The target was a PqqD family protein from Streptomyces, possibly a single domain of a longer chain. The binding site lay mostly on its beta strands, where exposed phenylalanines sat among charged side chains. The binder was a 123-residue nanobody (VHH).

Target sequence: MTARYRRNDQIIDRVEPDGEYFLFNPITAKFNKLNRIAGLVWEVLGETHELDGLTDAVFKRVKGVDRSTLEADLRRLLDDMESRDLVVVDA

Starting nanobody: QVQLVESGGGLAKPGGSLRLSCVATGTILRLPLLGWYRQAPGKDRELVAEIDIGGTTNYADSVKGRFTISRDDAKNAVYLQMSDLKSEDTAVYYCNILALILRGGKRKIPDYWGQGTRVTVSS

Predicted complex (target, then binder):
């Protein structure tokens, strides 16, 4: 089955007035500021997604990149977010 | 309820030093981000320095190498050591913190601002 991505439920988020996301893991005591694209991914992962659906949702909201390039970038970003305990992958 | 107590401002000569302190009181679970902002007359408030709970720092270019931010989590405190002060450092300095608290049984991370402490560098 295709991998599904979701937020780590332990993360406490804060969104700034300008749309910037700050994420805090109270168990590991790690703090993360998200760049614009990571913030969009985090926002979209308010619901669980496969990579294809996640890419479609982000693609609607960005400019200057083709979809295949975006999908590859998002795969790398999701791997990074998983390594930082922000995202969980369900196979 | 969280309260901030700022101290350490005042008058300095060019090349001098000051140390700003900000202590947070109240029921605080963690302090994910602590920082200092400043506002000079006629200018917008700007970030001076911040330090996250992991110890990662971020400084405005105008203060790199002269100012050092630090934190003491046992005291819920953040400090700004200001060295080699210049007239352009004259401003009101504000402590800003993000605090993890319980509100209505839920964990939230509101921000809090100090009242400001004046720093004047006169030449």
């Amino acid at each position: 089955m295709t991998a599904r991505y979701r937020r780590n439920d332990q993360i406490i988020d804060r969104v700034e007035p300008d749309g910037e996301y700050f994420l805090f893991n109270p168990i590991t005591a790690k703090f993360n500021k998200l760049n614009r694209i990571a913030g969009l991914v985090w926002e979209v992962l308010g619901e669980t997604h496969e990579l294809d659906g996640l890419t479609d949702a982000v693609f609607k909201r960005v400019k200057g990149v083709d979809r295949s390039t975006l999908e590859a970038d998002l795969r790398r970003l999701l791997d990074d977010m998983e390594s930082r305990d922000l995202v969980v992958v369900d196979a | 309820q969280v309260q901030l107590v700022e101290s350490g401002g005042g008058l300095a000569k060019p090349g001098g030093s000051l140390r700003l302190s900000c202590v947070a009181t109240g029921t605080i679970l963690r302090l994910p981000l602590l920082g200092w902002y400043r506002q000079a007359p006629g200018k917008d408030r700007e970030l001076v320095a911040e330090i996250d709970i992991g110890g990662t720092t971020n400084y405005a270019d105008s203060v790199k190498g002269r100012f050092t931010i630090s934190r003491d989590d046992a005291k819920n405190a953040v400090y700004l050591q200001m060295s080699d002060l210049k007239s352009e450092d004259t401003a009101v300095y504000y402590c800003n913190i993000l605090a993890l608290i319980l509100r209505g049984g839920k964990r939230k991370i509101p921000d809090y601002w100090g009242q400001g402490t004046r720093v004047t560098v006169s030449s």

Residues are numbered sequentially along each chain, without an antibody numbering scheme. At the start, the nanobody's CDR1 and CDR2 loops covered the target's F24, A29 and F31 and reached its K33, while CDR3 lay against the target's I12, R14, F22, F24 and F31. Every structure and outcome here was predicted by a model, and none was tested experimentally.

## Round 1: I109V

The I109V variant was predicted to bind the target far worse than the starting design, which remained the running best. In CDR3, I109 had packed against the target's I12 and F24 and made a backbone hydrogen bond to R14. With valine, no reliable complex emerged. The shorter side chain may have left that hydrophobic space underfilled.

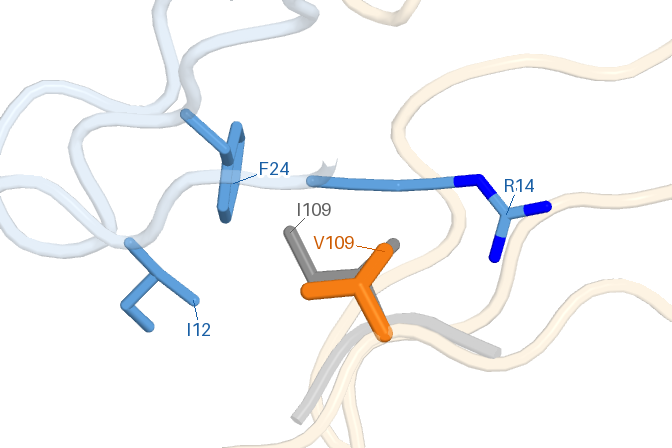
I109V overlaid on the earlier pose, with the old side chain in gray, the new one in orange, and the target's I12, R14 and F24 in blue. In every panel, a dashed line is a polar contact in that particular model; the text goes by what most predictions agree on, which may be fewer bonds.

## Round 2: I109L

The I109L variant's predicted affinity increased, and it became the running best. Leucine kept the contact with the target's I12 and the backbone hydrogen bond, while trading F24 for packing against R14. The binder's L98 also lost the target's F22. Leucine matches isoleucine in size but branches farther from the backbone, a shape that perhaps fitted better.

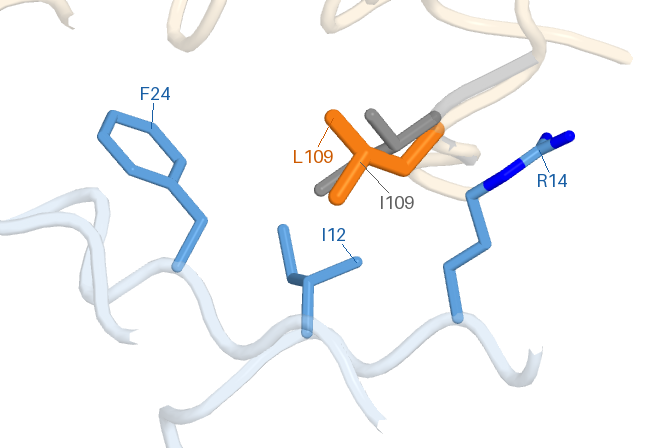
I109L with the target's I12, R14 and F24.

## Round 3: I53R

As a variant of the running best, I53R was a much weaker binder in the prediction and was dropped. I53, in CDR2, had rested on the target's F24 and A29, and the mutant could not be placed with confidence. A long, charged arginine was probably a poor match for that nonpolar patch.

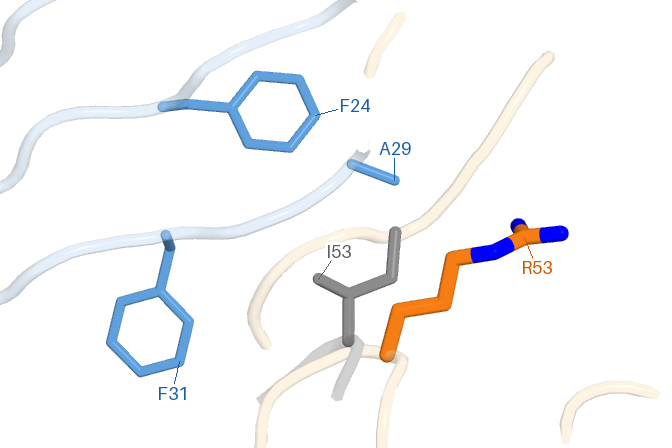
I53R with the target's F24, A29 and F31.

## Round 4: D52G

D52G was a large loss for predicted binding and was discarded. In the running best, this CDR2 aspartate only grazed the target's F31, yet glycine left no convincing pose. So faint a contact does not explain the result, though glycine may have loosened the loop.

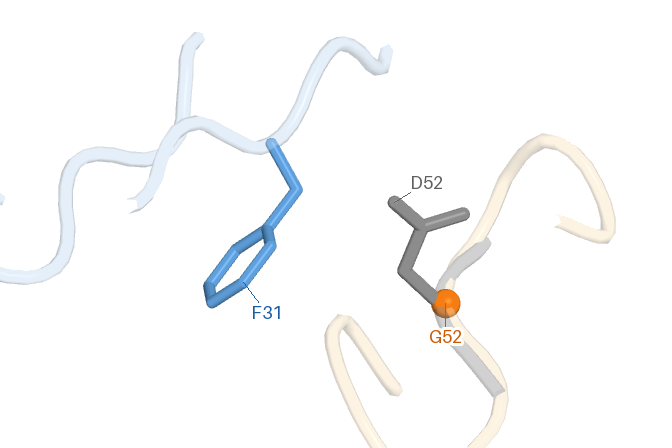
D52G overlaid on the earlier pose beside the target's F31.

## Round 5: D52E and P110E

With D52E and P110E on the binder, predicted affinity rose, and both were carried forward. The longer E52 packed against the target's F31, while position 110 in CDR3 still only brushed R14. The binder's L109 regained the target's F24, L98 exchanged R14 for F22, and D111 came close to the like-charged E16. Fuller coverage of the aromatic rings may have helped, but neither mutation could be credited alone.

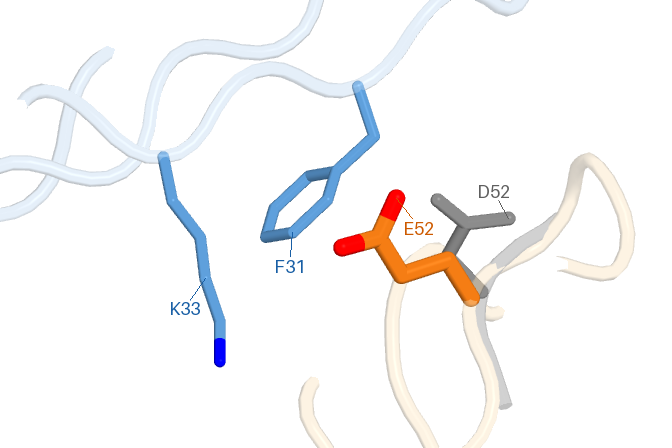
D52E with the target's F31 and K33.

## Round 6: I53L and L98V

The variant carrying I53L and L98V was modelled as a far worse binder than the running best, so neither was kept. L53 still touched the target's F24 and A29, but in CDR3 the shorter V98 held F31 and lost F22. The binder's R30 also left the target's F24, and D111 stopped packing on R14. A new salt bridge from E110 to R14 apparently could not make up for the thinner packing, whichever mutation caused the drop.

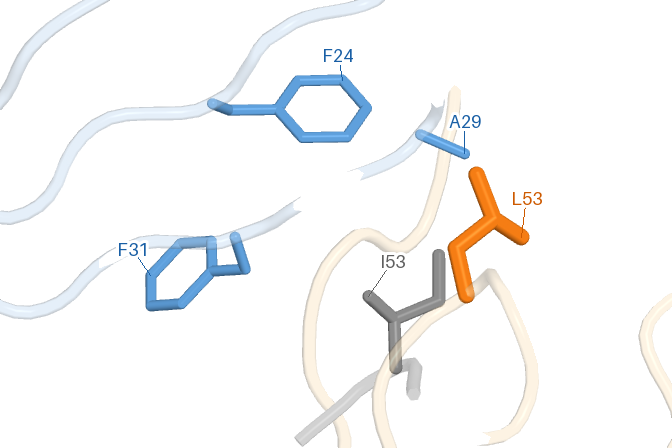
I53L with the target's F24, A29 and F31.

## Round 7: D111F

The D111F variant's computed affinity increased, making it the new running best. D111, in CDR3, had formed a salt bridge with the target's R14 but also sat near the negative E16. Phenylalanine packed against R14, E16 and F22, and the binder's E110 took over the salt bridge. The gain plausibly came from removing repulsion and adding packing while R14 kept an acidic partner.

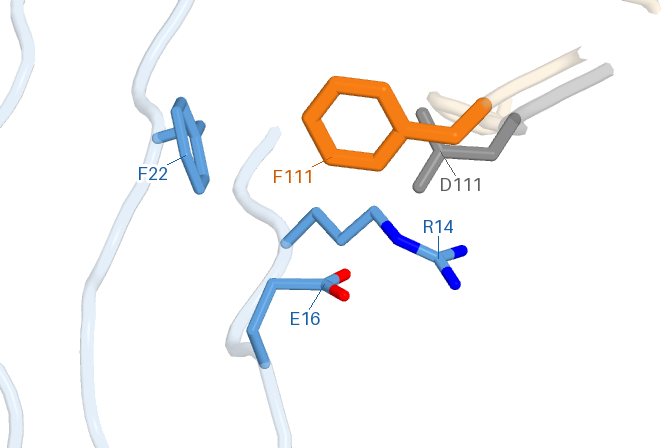
D111F with the target's R14, E16 and F22.

## Round 8: L98P and L100E

Together, L98P and L100E made a much weaker predicted binder and were set aside. Of their target contacts, P98 kept F31 but lost F22, and E100 kept F24 but lost I12. The binder's E52 left F31 and L109 left I12 and D13, although L109 found F31 and R30 found P26. Proline could have distorted CDR3, and glutamate put a charge on a hydrophobic surface, so either might have been responsible.

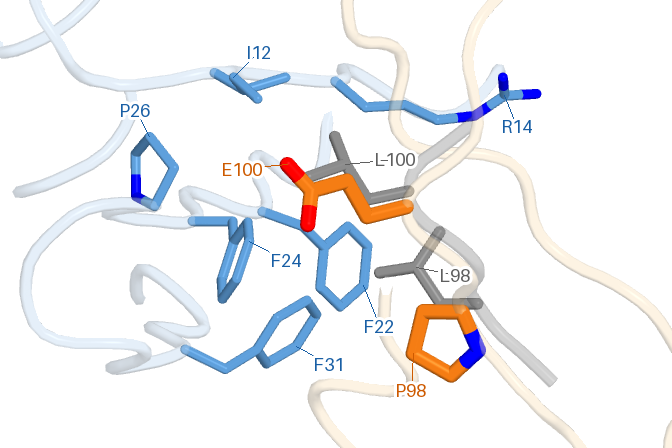
L98P and L100E with the target's I12, R14, F22, F24, P26 and F31.

## Round 9: E50L

E50L was a heavy loss for predicted binding and was not retained. E50, in CDR2, had formed a salt bridge with the target's K33, which leucine cannot do. The variant had no dependable pose, suggesting that this charge pair helped to position the nanobody.

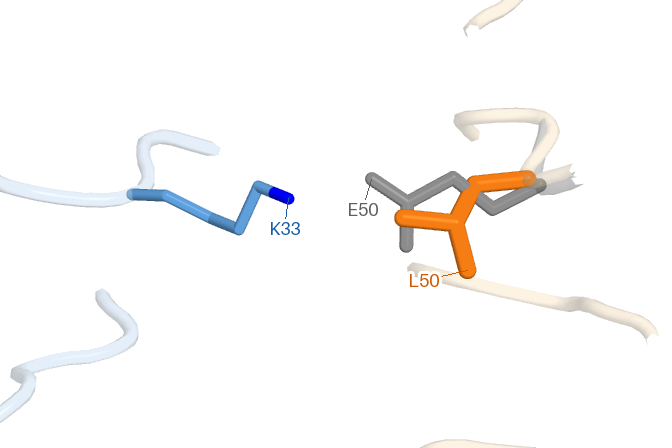
E50L overlaid on the earlier pose beside the target's K33.

## Round 10: K108R

With K108R on the binder, predicted affinity roughly matched the running best, which stayed in place. Lysine and arginine alike only skimmed the target's I12. Exchanging positive side chains at this outlying CDR3 position seemed to matter little.

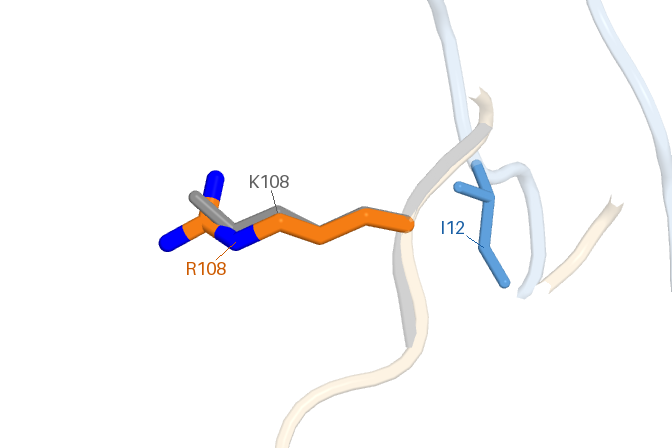
K108R with the target's I12.

## Round 11: R107E

The R107E variant was expected to bind about as well as the running best and was not adopted. In CDR3, arginine had packed against the target's I12 and P26, whereas glutamate kept only I12. Neither formed a salt bridge with the target, which may be why reversing the charge was tolerated.

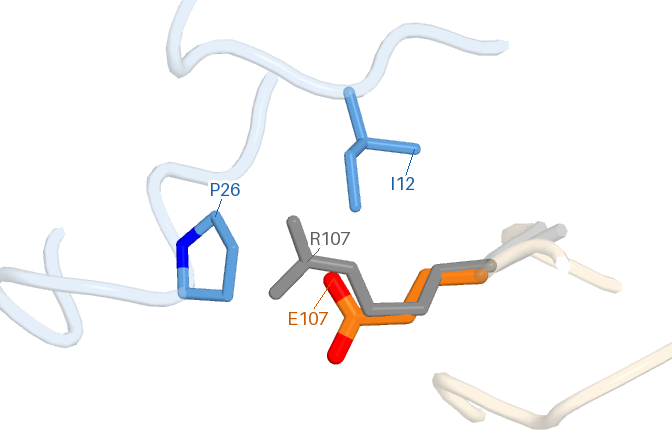
R107E with the target's I12 and P26.

## Round 12: F111R

The F111R variant's predicted affinity was roughly maintained, and F111 stayed. Arginine lost the target's F22 but formed a salt bridge with E16, and it still packed against R14 despite their like charges. Elsewhere, the binder's E110 lost its bridge to R14, L98 lost F22 and L109 lost D13. The new charge pair may have offset these costs.

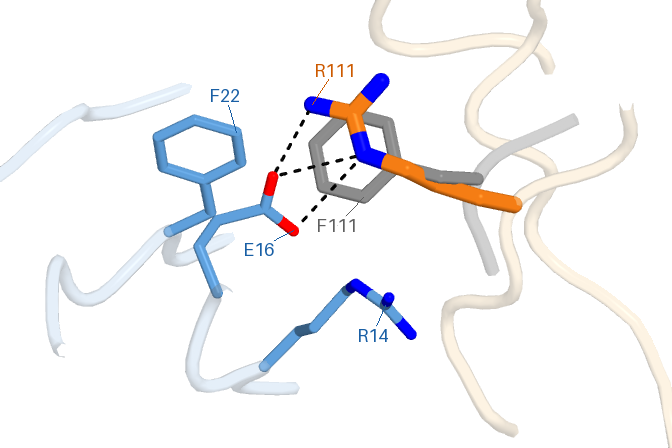
F111R with the target's R14, E16 and F22.

## Round 13: L109P and F111I

The combination of L109P and F111I was computed to be a far weaker binder and was rejected. L109 had covered the target's I12, D13, R14 and F24, and F111 had covered R14, E16 and F22. No trustworthy pose remained. Proline lacks the backbone NH used in strand-like pairing and might have disrupted the hydrogen bond to R14, though isoleucine's share of the damage was unknown.

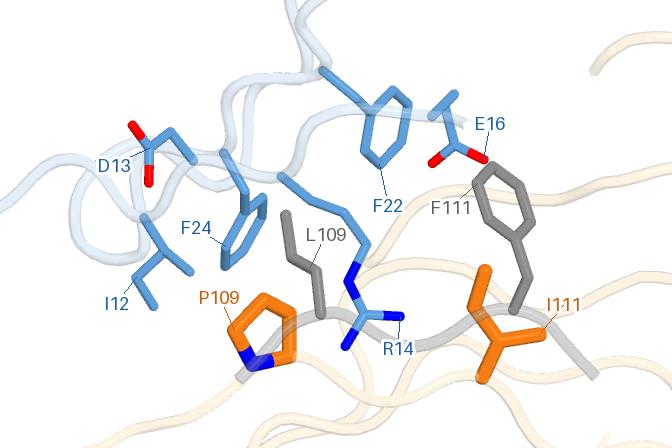
L109P and F111I with the target's I12, D13, R14, E16, F22 and F24.

## Round 14: P32G

P32G was a large loss for modelled binding and went no further. This CDR1 proline had packed against the target's F24 and F31, while glycine hardly reached F31. The binder's L33 and E52 also lost F31, and I53 lost F24, although L109 picked up the target's L23 and F31. Proline's ring probably supplied both a surface for the phenylalanines and stiffness that held its neighbors in place.

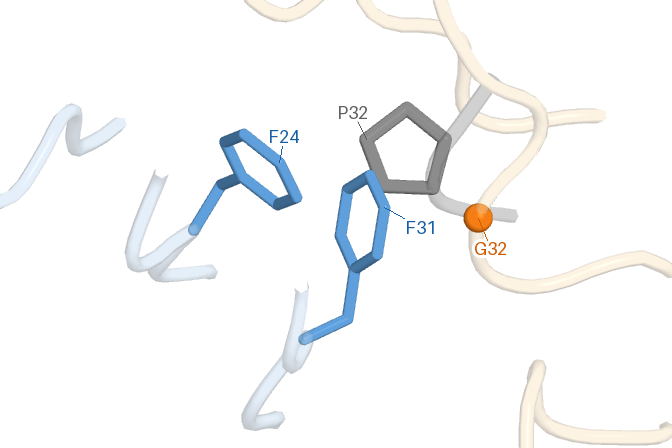
P32G with the target's F24 and F31.

## Round 15: L100D and L109Y

With L100D and L109Y on the binder, predicted affinity fell sharply, and the running best was unchanged. Both leucines had packed against the target's I12 and F24, and without them the complex could not be modelled confidently. Aspartate's charge, tyrosine's bulk or both may have been unwelcome on that patch.

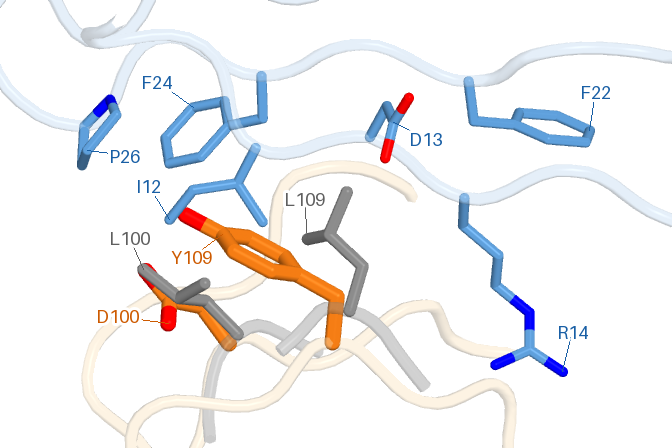
L100D and L109Y overlaid on the earlier pose with the target's I12, D13, R14, F22, F24 and P26.

## Round 16: L109F

The L109F variant was predicted to be a far worse binder than the running best and was dropped. Leucine's fit against the target's I12, D13, R14 and F24 gave way to an uncertain pose. Since the smaller valine had also fared badly, this position appeared to need a particular size and shape as well as hydrophobicity.

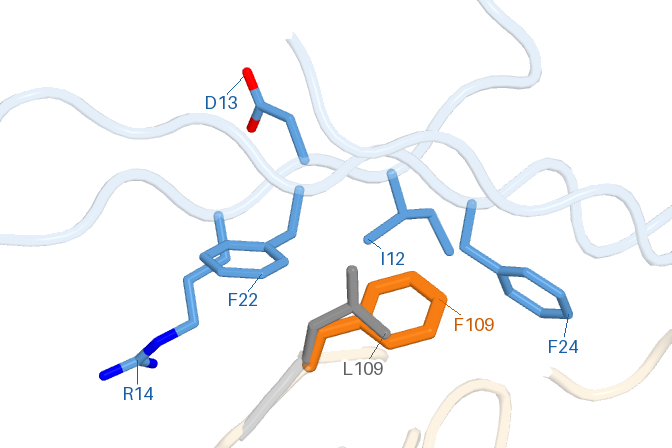
L109F overlaid on the earlier pose with the target's I12, D13, R14, F22 and F24.

## Round 17: L33Q and E110P

Predicted affinity decreased for the variant with L33Q and E110P, and neither was kept. In CDR1, Q33 preserved leucine's contact with the target's F31 and added a hydrogen bond to the target's K33. Restoring proline at 110 removed the salt bridge to R14, and the binder's I53 slipped off A29. The lost bridge or the more polar side chain against F31 could each have contributed.

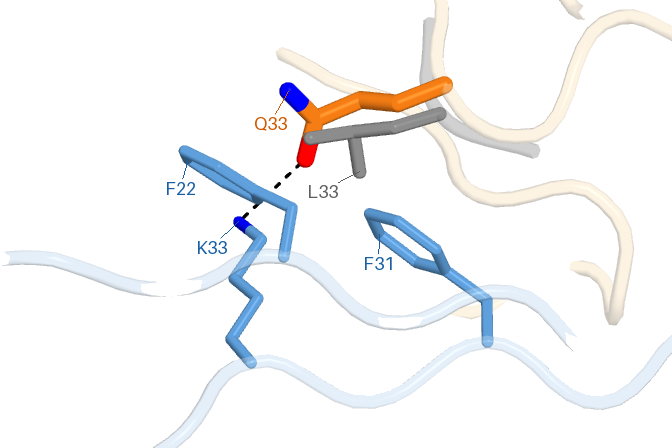
L33Q with the target's F22, F31 and K33.

## Round 18: L100I

L100I was a weaker binder than the running best in the prediction and was not carried forward. Isoleucine touched the target's I12 and F24 just as leucine had, and the only contact lost was between the binder's I53 and the target's A29. The contacts explain little here, though branching nearer the backbone may have shifted the fit.

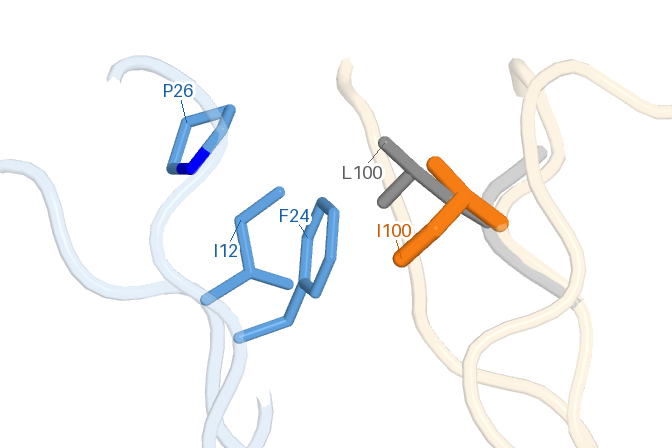
L100I with the target's I12, F24 and P26.

## The final design and what the target wants

The best design was the one from round 7, carrying D52E, I109L, P110E and D111F. It was predicted to bind far better than the starting nanobody, with a confidently modelled interface.

Final nanobody: QVQLVESGGGLAKPGGSLRLSCVATGTILRLPLLGWYRQAPGKDRELVAEIEIGGTTNYADSVKGRFTISRDDAKNAVYLQMSDLKSEDTAVYYCNILALILRGGKRKLEFYWGQGTRVTVSS

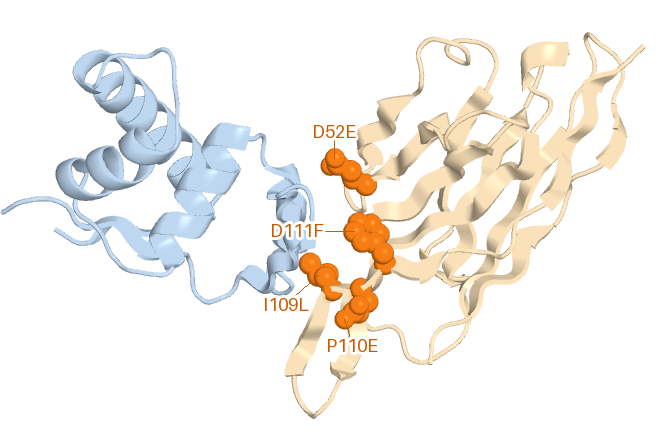
The final complex, with the target in pale blue, the binder in pale orange, and side chains that differ from the start as orange spheres.

The predictions favored close nonpolar packing over the target's I12, F22, F24 and F31. On the binder, that meant proline at 32 and leucine at 100 and 109, with 109 also making a backbone hydrogen bond to the target's R14. The binder's L33, I53 and L98 completed this surface, though the cases for L33 and L98 rested on paired mutations.

Around that core, the predictions favored glutamate at binder position 50 to pair with the target's K33. Glutamates at 52 and 110 helped as a pair, and in the final design they met the target's F31 and R14, respectively. At 111, beside the target's R14 and E16, phenylalanine outdid aspartate, and arginine did about as well as phenylalanine. Positions 107 and 108 tolerated the substitutions tried.

The changes to avoid, according to the predictions, were glycine at 32 or 52, losing the acid at 50, arginine at 53, isoleucine at 100, and a smaller or aromatic side chain at 109. Acids at 100 and prolines at 98 or 109 also looked risky, although they were tried only alongside other mutations.